User: The target is the Rhodanese domain-containing protein from Cucujiformia, possibly a single domain of it.

Target sequence: MFSGKLLFSVFNTALKSYSSKVVNIGNSKTFVYNVINSKYFSTEVNVVTFEDIKKIKPEENVVLIDVREPLELKETGVIPGSINIPLGEVEVAFTQTTDQVFLKKYGKPKPAPSDPIIFSCKAGIRSAKAQTIVQNMGYLNVKNYLGGWIDWDTNKK

Starting binder: DMYKVFHKIYQQIEKDKNDKEKLRRDLARLERKYEENREETEKDPELLGYYFSIAARAESFLQ

Folding the sequences together gives this model.
Amino acid sequence: MFSGKLLFSVFNTALKSYSSKVVNIGNSKTFVYNVINSKYFSTEVNVVTFEDIKKIKPEENVVLIDVREPLELKETGVIPGSINIPLGEVEVAFTQTTDQVFLKKYGKPKPAPSDPIIFSCKAGIRSAKAQTIVQNMGYLNVKNYLGGWIDWDTNKK
Amino acid sequence: DMYKVFHKIYQQIEKDKNDKEKLRRDLARLERKYEENREETEKDPELLGYYFSIAARAESFLQ
């Protein structure tokens, strides 16, 4: 069970520019996340699991993007088949970078708006931000790996 | 570290997604780990976000 005080505090911190209305649903398990949670969290339909990542074949038309910093990848390793676009580069990579530059810089073709994209990071929080950024640009099939590297490293035995 | 603590509970929530009684116990355990480590969790926004993301996912399975 979540504390109502904690949920209210996170609500106010995460959504300074949004309505402060509290959803009145009648139990603490259905808290304000249903109203305001898209910036920091993924919904069930937009989350992938380890099994989904493991099934990705090399020639599949899905781009797995790790938004961690390069030093983090040096320390831990990478998810096979992933490319690295640090979170701070995501907006430019998808708005200002040409297809030719994207391919040369990141090693895979720039996704079309309907192409499947999966974002990953350490735990799935930075990648949820990347997911929102790219969704706001009109990309239609953008998912988040909740648990990220922690989940991959734990399960990759 | 607390990332791994919350991660273990997240793994159990995914395993229990079709069993609402186990999910309720998993959520209770998640909340207890947060309460036991409140200061550490609240000072790290990414860790706090991870906690809430796990909880939100568990709530979606309970619907």
């Amino acid at each position: 069970m979540f504390s109502g005080k904690l949920l209210f505090s996170v609500f106010n911190t995460a959504l300074k520019s949004y309505s402060s209305k509290v959803v009145n649903i009648g139990n603490s398990k259905t808290f304000v996340y249903n109203v305001i949670n898209s910036k920091y969290f993924s919904t069930e339909v937009n989350v992938v699991t380890f099994e989904d990542i493991k099934k990705i074949k090399p020639e599949e038309n899905v781009v797995l993007i790790d938004v961690r910093e390069p030093l983090e990848l040096k320390e831990t390793g990478v998810i096979p088949g992933s490319i690295n676009i640090p979170l701070g580069e995501v907006e430019v990579a998808f708005t200002q970078t040409t297809d030719q530059v994207f391919l040369k810089k990141y090693g895979k073709p720039k996704p079309a708006p309907s192409d499947p994209i999966i974002f990953s990071c350490k735990a799935g929080i930075r990648s949820a931000k990347a997911q929102t950024i790219v969704q706001n640009m009109g990309y239609l099939n953008v998912k988040n790996y909740l648990g990220g590297w922690i989940d991959w490293d734990t399960n990759k035995k | 570290d607390m990332y791994k603590v919350f991660h273990k509970i997240y793994q159990q929530i995914e395993k229990d997604k079709n069993d609402k009684e186990k999910l309720r116990r998993d959520l209770a355990r998640l909340e207890r780990k947060y309460e036991e480590n409140r200061e550490e969790t609240e000072k790290d926004p990414e860790l706090l976000g991870y906690y809430f993301s796990i909880a939100a996912r568990a709530e979606s399975f309970l619907q």

Expert: All structures and effects on binding discussed here are computer predictions, not measurements.

User: The first trial is E46->H, in the binder's third helix. What happens?

Expert: It underperforms the starting design in silico by a wide margin. E46 rests against the target's I125 and forms a salt bridge with its R126, whereas the H46 variant cannot be placed reliably. Histidine has no negative charge to offer the arginine, a likely cause. The starting design remains the current lead.

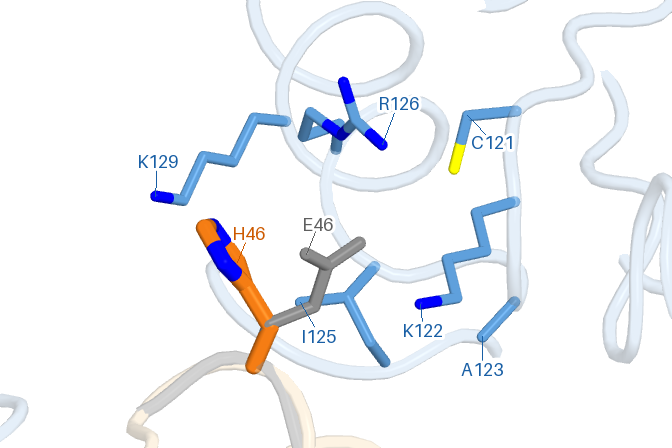
E46->H overlaid on the earlier pose near target I125 and R126, with the old side chain gray, the new one orange and target residues blue. Here and below, any dashes link polar atoms that lie close in one sampled model; some don't hold up in repeat predictions, and the text doesn't count them.

User: What about S53->M with A56->L, in the same helix?

Expert: The pair outperforms the starting design in silico and becomes the current lead. S53 meets the target's L146, while M53 also reaches F11 and I125. As the binder repositions, residue 56 trades target Y33 for V32 and I36. Larger nonpolar side chains probably fill this hydrophobic surface better, though neither replacement can be credited alone.

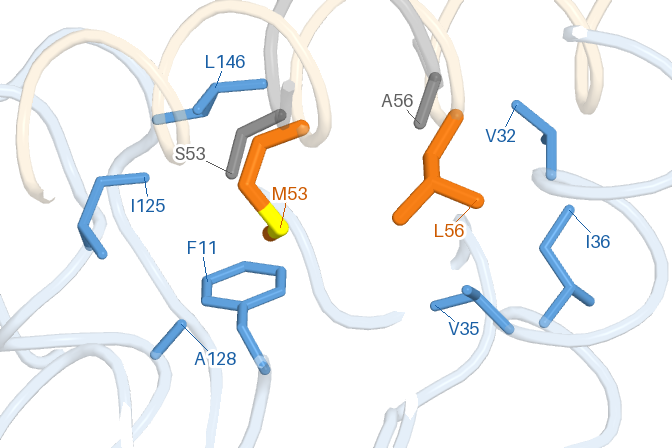
S53->M and A56->L with target F11, V32, I36, I125 and L146.

User: How does H7->Y fare in the first helix?

Expert: In silico it falls far short of the current lead. Tyrosine keeps histidine's contacts with target I150 and D151, adds T154, and hydrogen bonds to D151 and N155. But the binder moves: its Y10 and L56 gain contacts while its Y50 loses target I125, L146 and G147. The larger ring may win local bonds at the expense of the fit elsewhere.

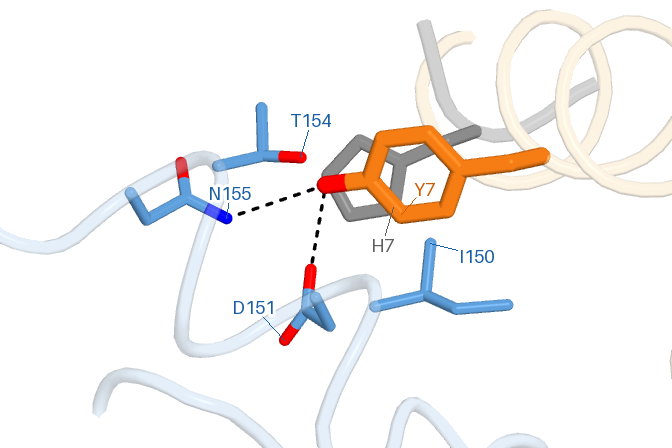
H7->Y with target I150, D151, T154 and N155.

User: And H7->Y together with Q11->R, one turn along?

Expert: This also underperforms badly in silico. Y7 makes the same bonds as before, and R11 only grazes target T154 and N155, which Q11 already brushes along with D151. Binder Y50 again loses target L146 and G147, suggesting that arginine does not offset the disturbance seen with tyrosine alone.

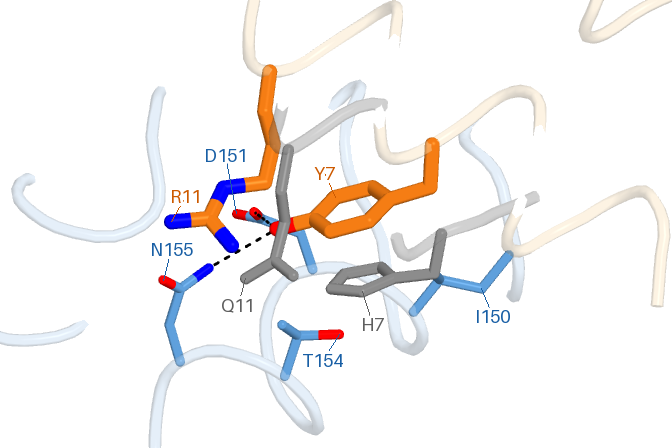
H7->Y and Q11->R with target I150, D151, T154 and N155.

User: What does E14->A do, further along that helix?

Expert: The variant heavily underperforms the current lead in silico. E14 only skims target T49, and alanine has no lasting partner. The binder resettles with its L56 against target F41, but these small contact changes do not explain so large a drop.

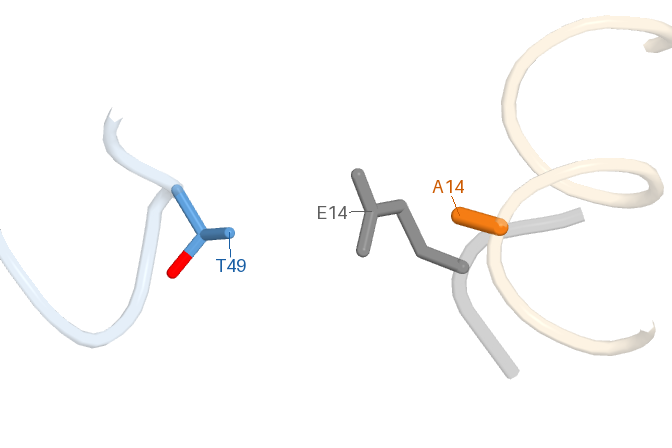
E14->A beside target T49.

User: And G49->A, in the third helix?

Expert: It underperforms sharply in silico. Glycine lies just within reach of target I125, while alanine presses against it and the binder shifts. Alanine usually suits a helix, but here there may be no room for even a methyl group.

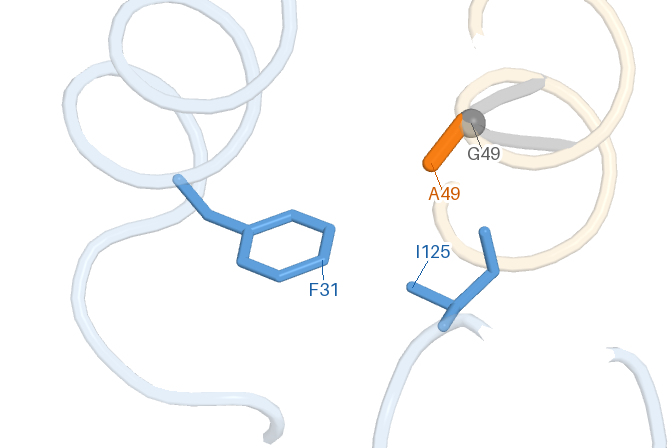
G49->A near target F31 and I125, with the old binder overlaid on the new pose.

User: Suppose Q11->Y is combined with E35->H, in the second helix?

Expert: Together they do far worse in silico than the current lead. Y11 retains only a faint touch on target N155, and residue 35 has no stable target contact in either form. Binder L56 gains target F41 while Y50 loses I125. That rearrangement may matter, but the two replacements' effects cannot be separated.

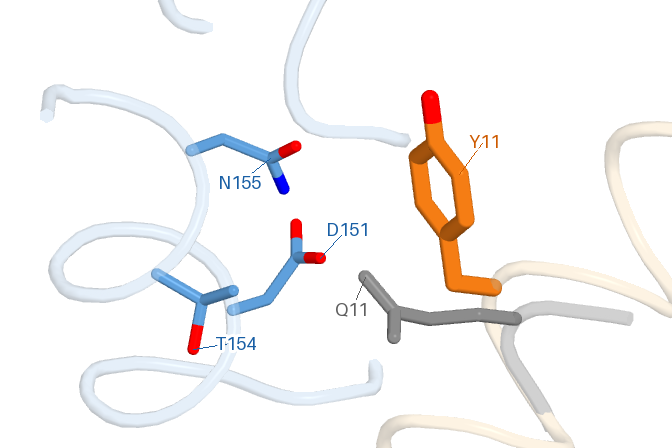
Q11->Y with target D151, T154 and N155.

User: What comes of L56->Y?

Expert: A large in silico loss against the current lead. Leucine sits against target V32 and I36; tyrosine keeps I36 but otherwise meets L7, F41 and S42, and binder M53 picks up F41 and G124. The bulkier, more polar ring seems to push the helix into a less favorable position despite the new contacts.

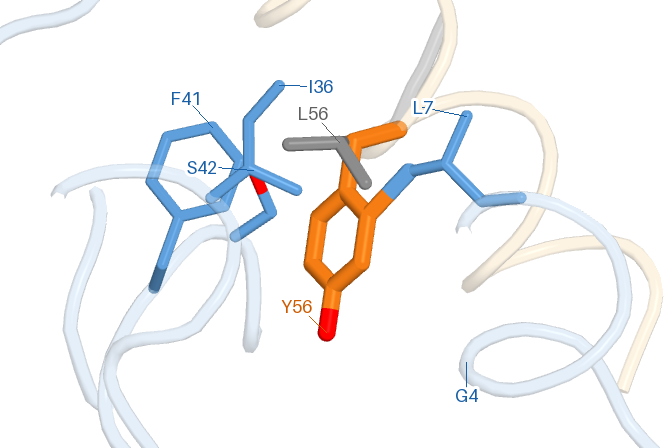
L56->Y among target L7, I36, F41 and S42, with the old binder overlaid on the new pose.

User: How about R38->V with R57->E?

Expert: They underperform severely in silico, leaving no dependable placement for the binder. R38, in the second helix, has no regular target partner, while R57, in the third, lies along target V47 and L146. Reversing its charge near target E44 could cause repulsion, although the valine may contribute too.

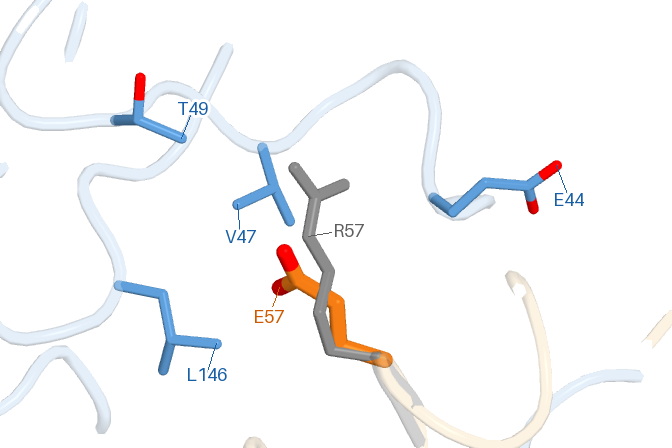
R57->E overlaid on the earlier pose near target E44, V47 and L146.

User: What is the result of Y50->W, in the third helix?

Expert: It strongly outperforms the current lead in silico and takes its place. Tryptophan keeps tyrosine's contacts with target A123, L146 and G147 but gives up I125. In the adjusted pose, binder E42 makes a backbone hydrogen bond with target S28 and touches K29, P45 meets S28, and R57 leaves V47. The broader ring may sit well over the small alanine and glycine, tilting the binder toward a further patch.

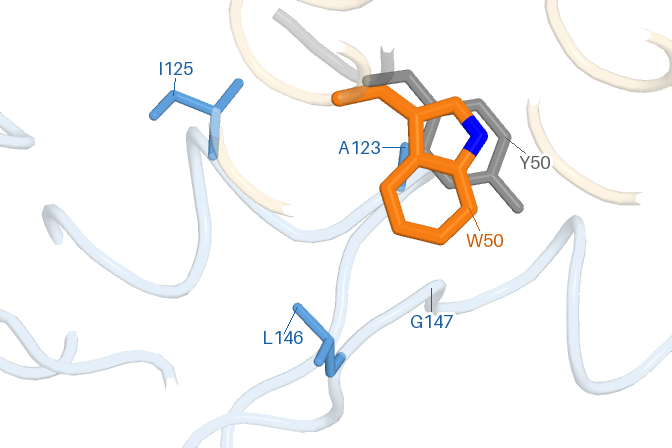
Y50->W with target A123, I125, L146 and G147.

User: And H7->A with E35->D?

Expert: This combination underperforms the current lead by a long way in silico. H7 now touches target I150, D151 and T154 and hydrogen bonds to D151; alanine merely brushes I150 and T154. D35 loses glutamate's faint contact with target K21. Binder K4 gains a salt bridge to target D153 and Q11 switches its hydrogen bond from N155 to D151, but E42 and E46 lose packing. Removing the histidine is the likelier cause, though it is not isolated.

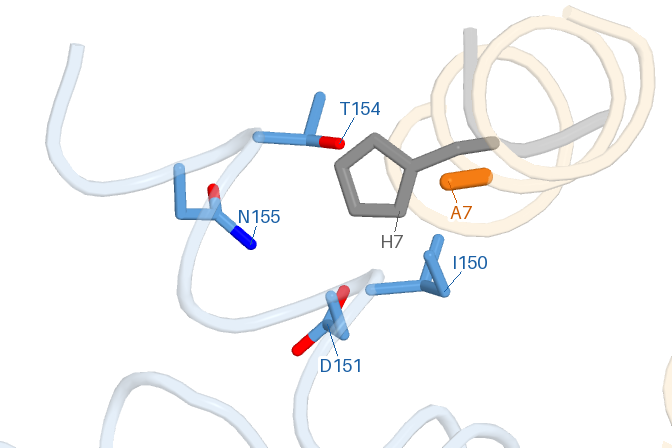
H7->A with target I150, D151, T154 and N155.

User: What does E46->M give?

Expert: In silico it underperforms drastically, and the binder's position becomes uncertain. E46 contacts target K122, I125 and R126, pairing with the arginine despite lying near the like-charged E72. Methionine could supply packing but no charge. Together with the histidine result, this points to the salt bridge as important.

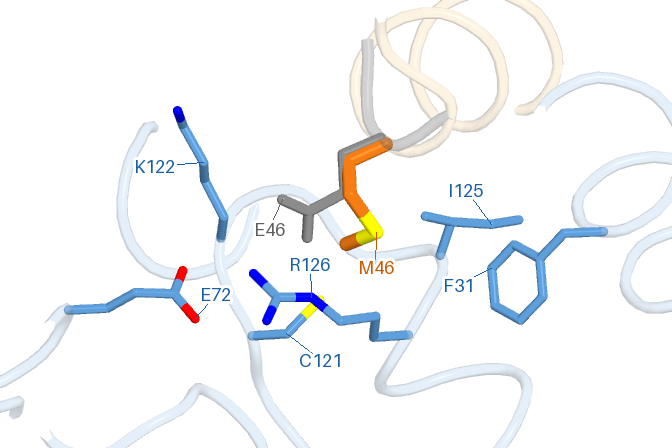
E46->M overlaid on the earlier pose near target E72, K122, I125 and R126.

User: What about E59->W, near the binder's C-terminus?

Expert: It ends up far behind the current lead in silico. Glutamate lightly touches target A14 and L15, whereas tryptophan settles against L7. Binder F52 gains target V10 and F11, and R57 regains V47, but E42 and P45 lose their hold on S28 and K29. The bulky ring appears to trade away the patch gained with W50.

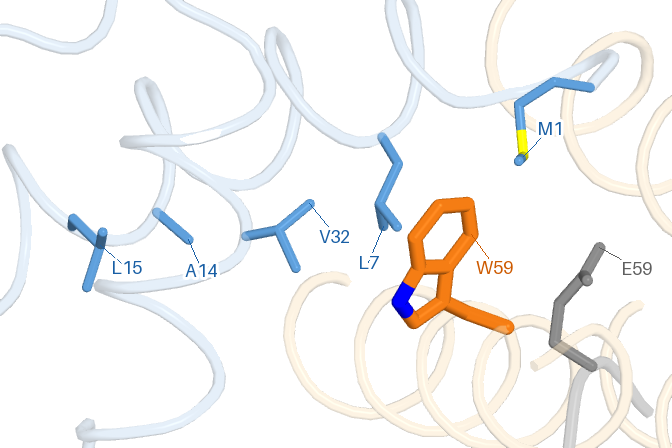
E59->W near target L7, A14 and L15.

User: And Y3->W with H7->A, both in the first helix?

Expert: The two underperform greatly in silico. W3 meets the same target residues as tyrosine, K122, A123 and I150, while A7 again lacks the hydrogen bond to D151. Binder K4, Y10 and Q11 find new contacts, but Q11 leaves target N155 and E42 leaves S28 and K29. Both trials containing A7 do poorly, which casts suspicion on it without clearing W3.

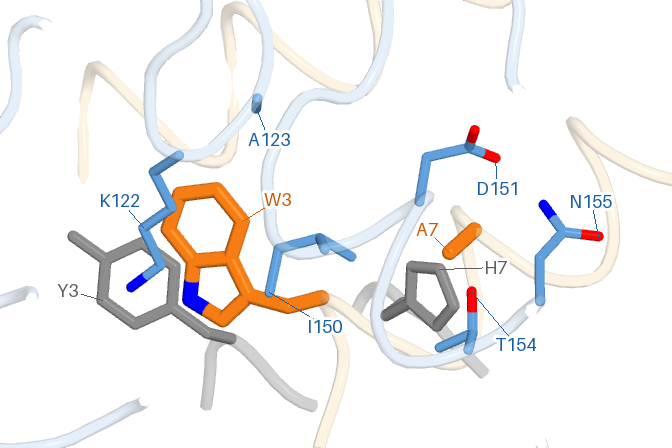
Y3->W and H7->A with target K122, A123, I150 and D151.

User: How does F52->M compare, in the third helix?

Expert: It roughly ties in silico, so the current lead stays. Phenylalanine touches target Y18, V32 and I36, while methionine keeps only I36 as the binder adjusts. A flexible nonpolar side chain apparently suffices here.

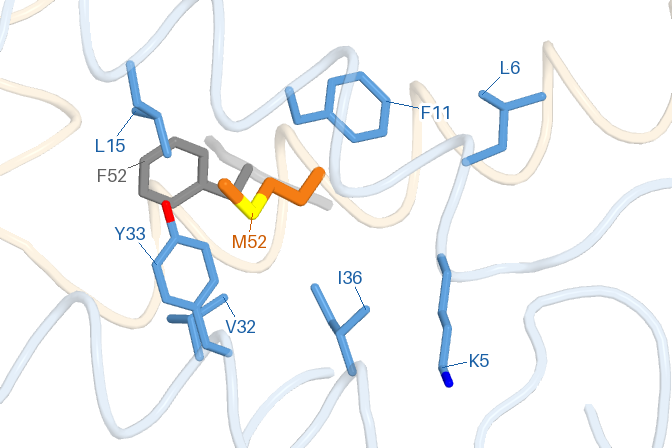
F52->M near target V32 and I36.

User: What happens with E42->Y and L56->F?

Expert: They underperform the current lead steeply in silico, and no trustworthy complex emerges. E42, in the second helix, has a backbone hydrogen bond with target S28 and a salt bridge to K29, while L56 rests on F41. Tyrosine cannot form that salt bridge, and a ring at 56 may crowd the site, as suspected for L56->Y. Either could be responsible.

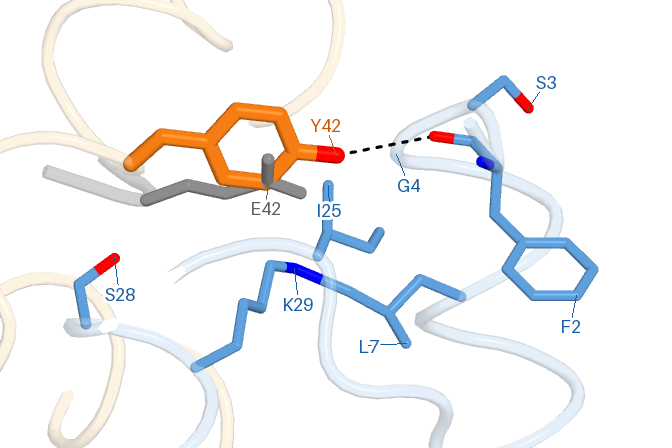
E42->Y near target S28 and K29.

User: Which design is best overall, and what does this target want?

Expert: The best carries S53->M, A56->L and Y50->W. It far outperforms the starting design in silico, with a confidently predicted interface.

Final binder: DMYKVFHKIYQQIEKDKNDKEKLRRDLARLERKYEENREETEKDPELLGWYFMIALRAESFLQ

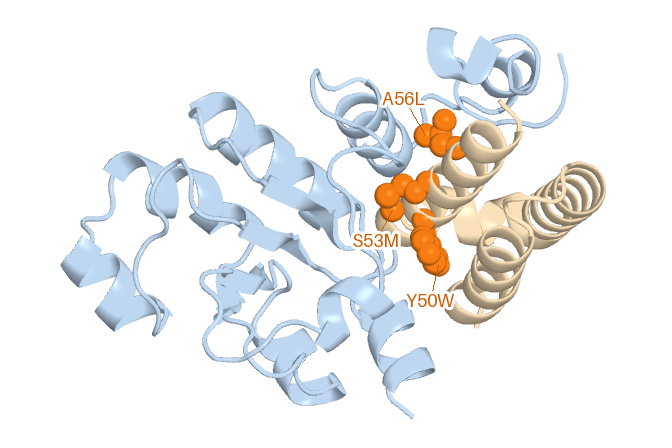
The final complex, with the target pale blue, the binder pale orange and side chains that differ from the start as orange spheres.

The predictions favor a nonpolar core on the binder's third helix: tryptophan at 50 over target A123, L146 and G147, and methionine at 53 with leucine at 56, reaching F41, I125 and L146 between them. Position 52 accepts phenylalanine or methionine against target I36, while 49 does better as glycine.

Around that core, they favor glutamate at 46 for target R126 and histidine at 7 for D151. Binder E42 beside target S28 and K29, R57 beside T43 and L146, Q11 beside N155 and Y3 beside K122, A123 and I150 also look worth keeping, though they are only replaced in combinations.

They argue against removing the charge at 46, trimming E14 to alanine, or placing a large ring at 56 or 59 or a tyrosine at 7. Extra local contacts often come with worse predicted binding when the rest of the binder shifts to accommodate them.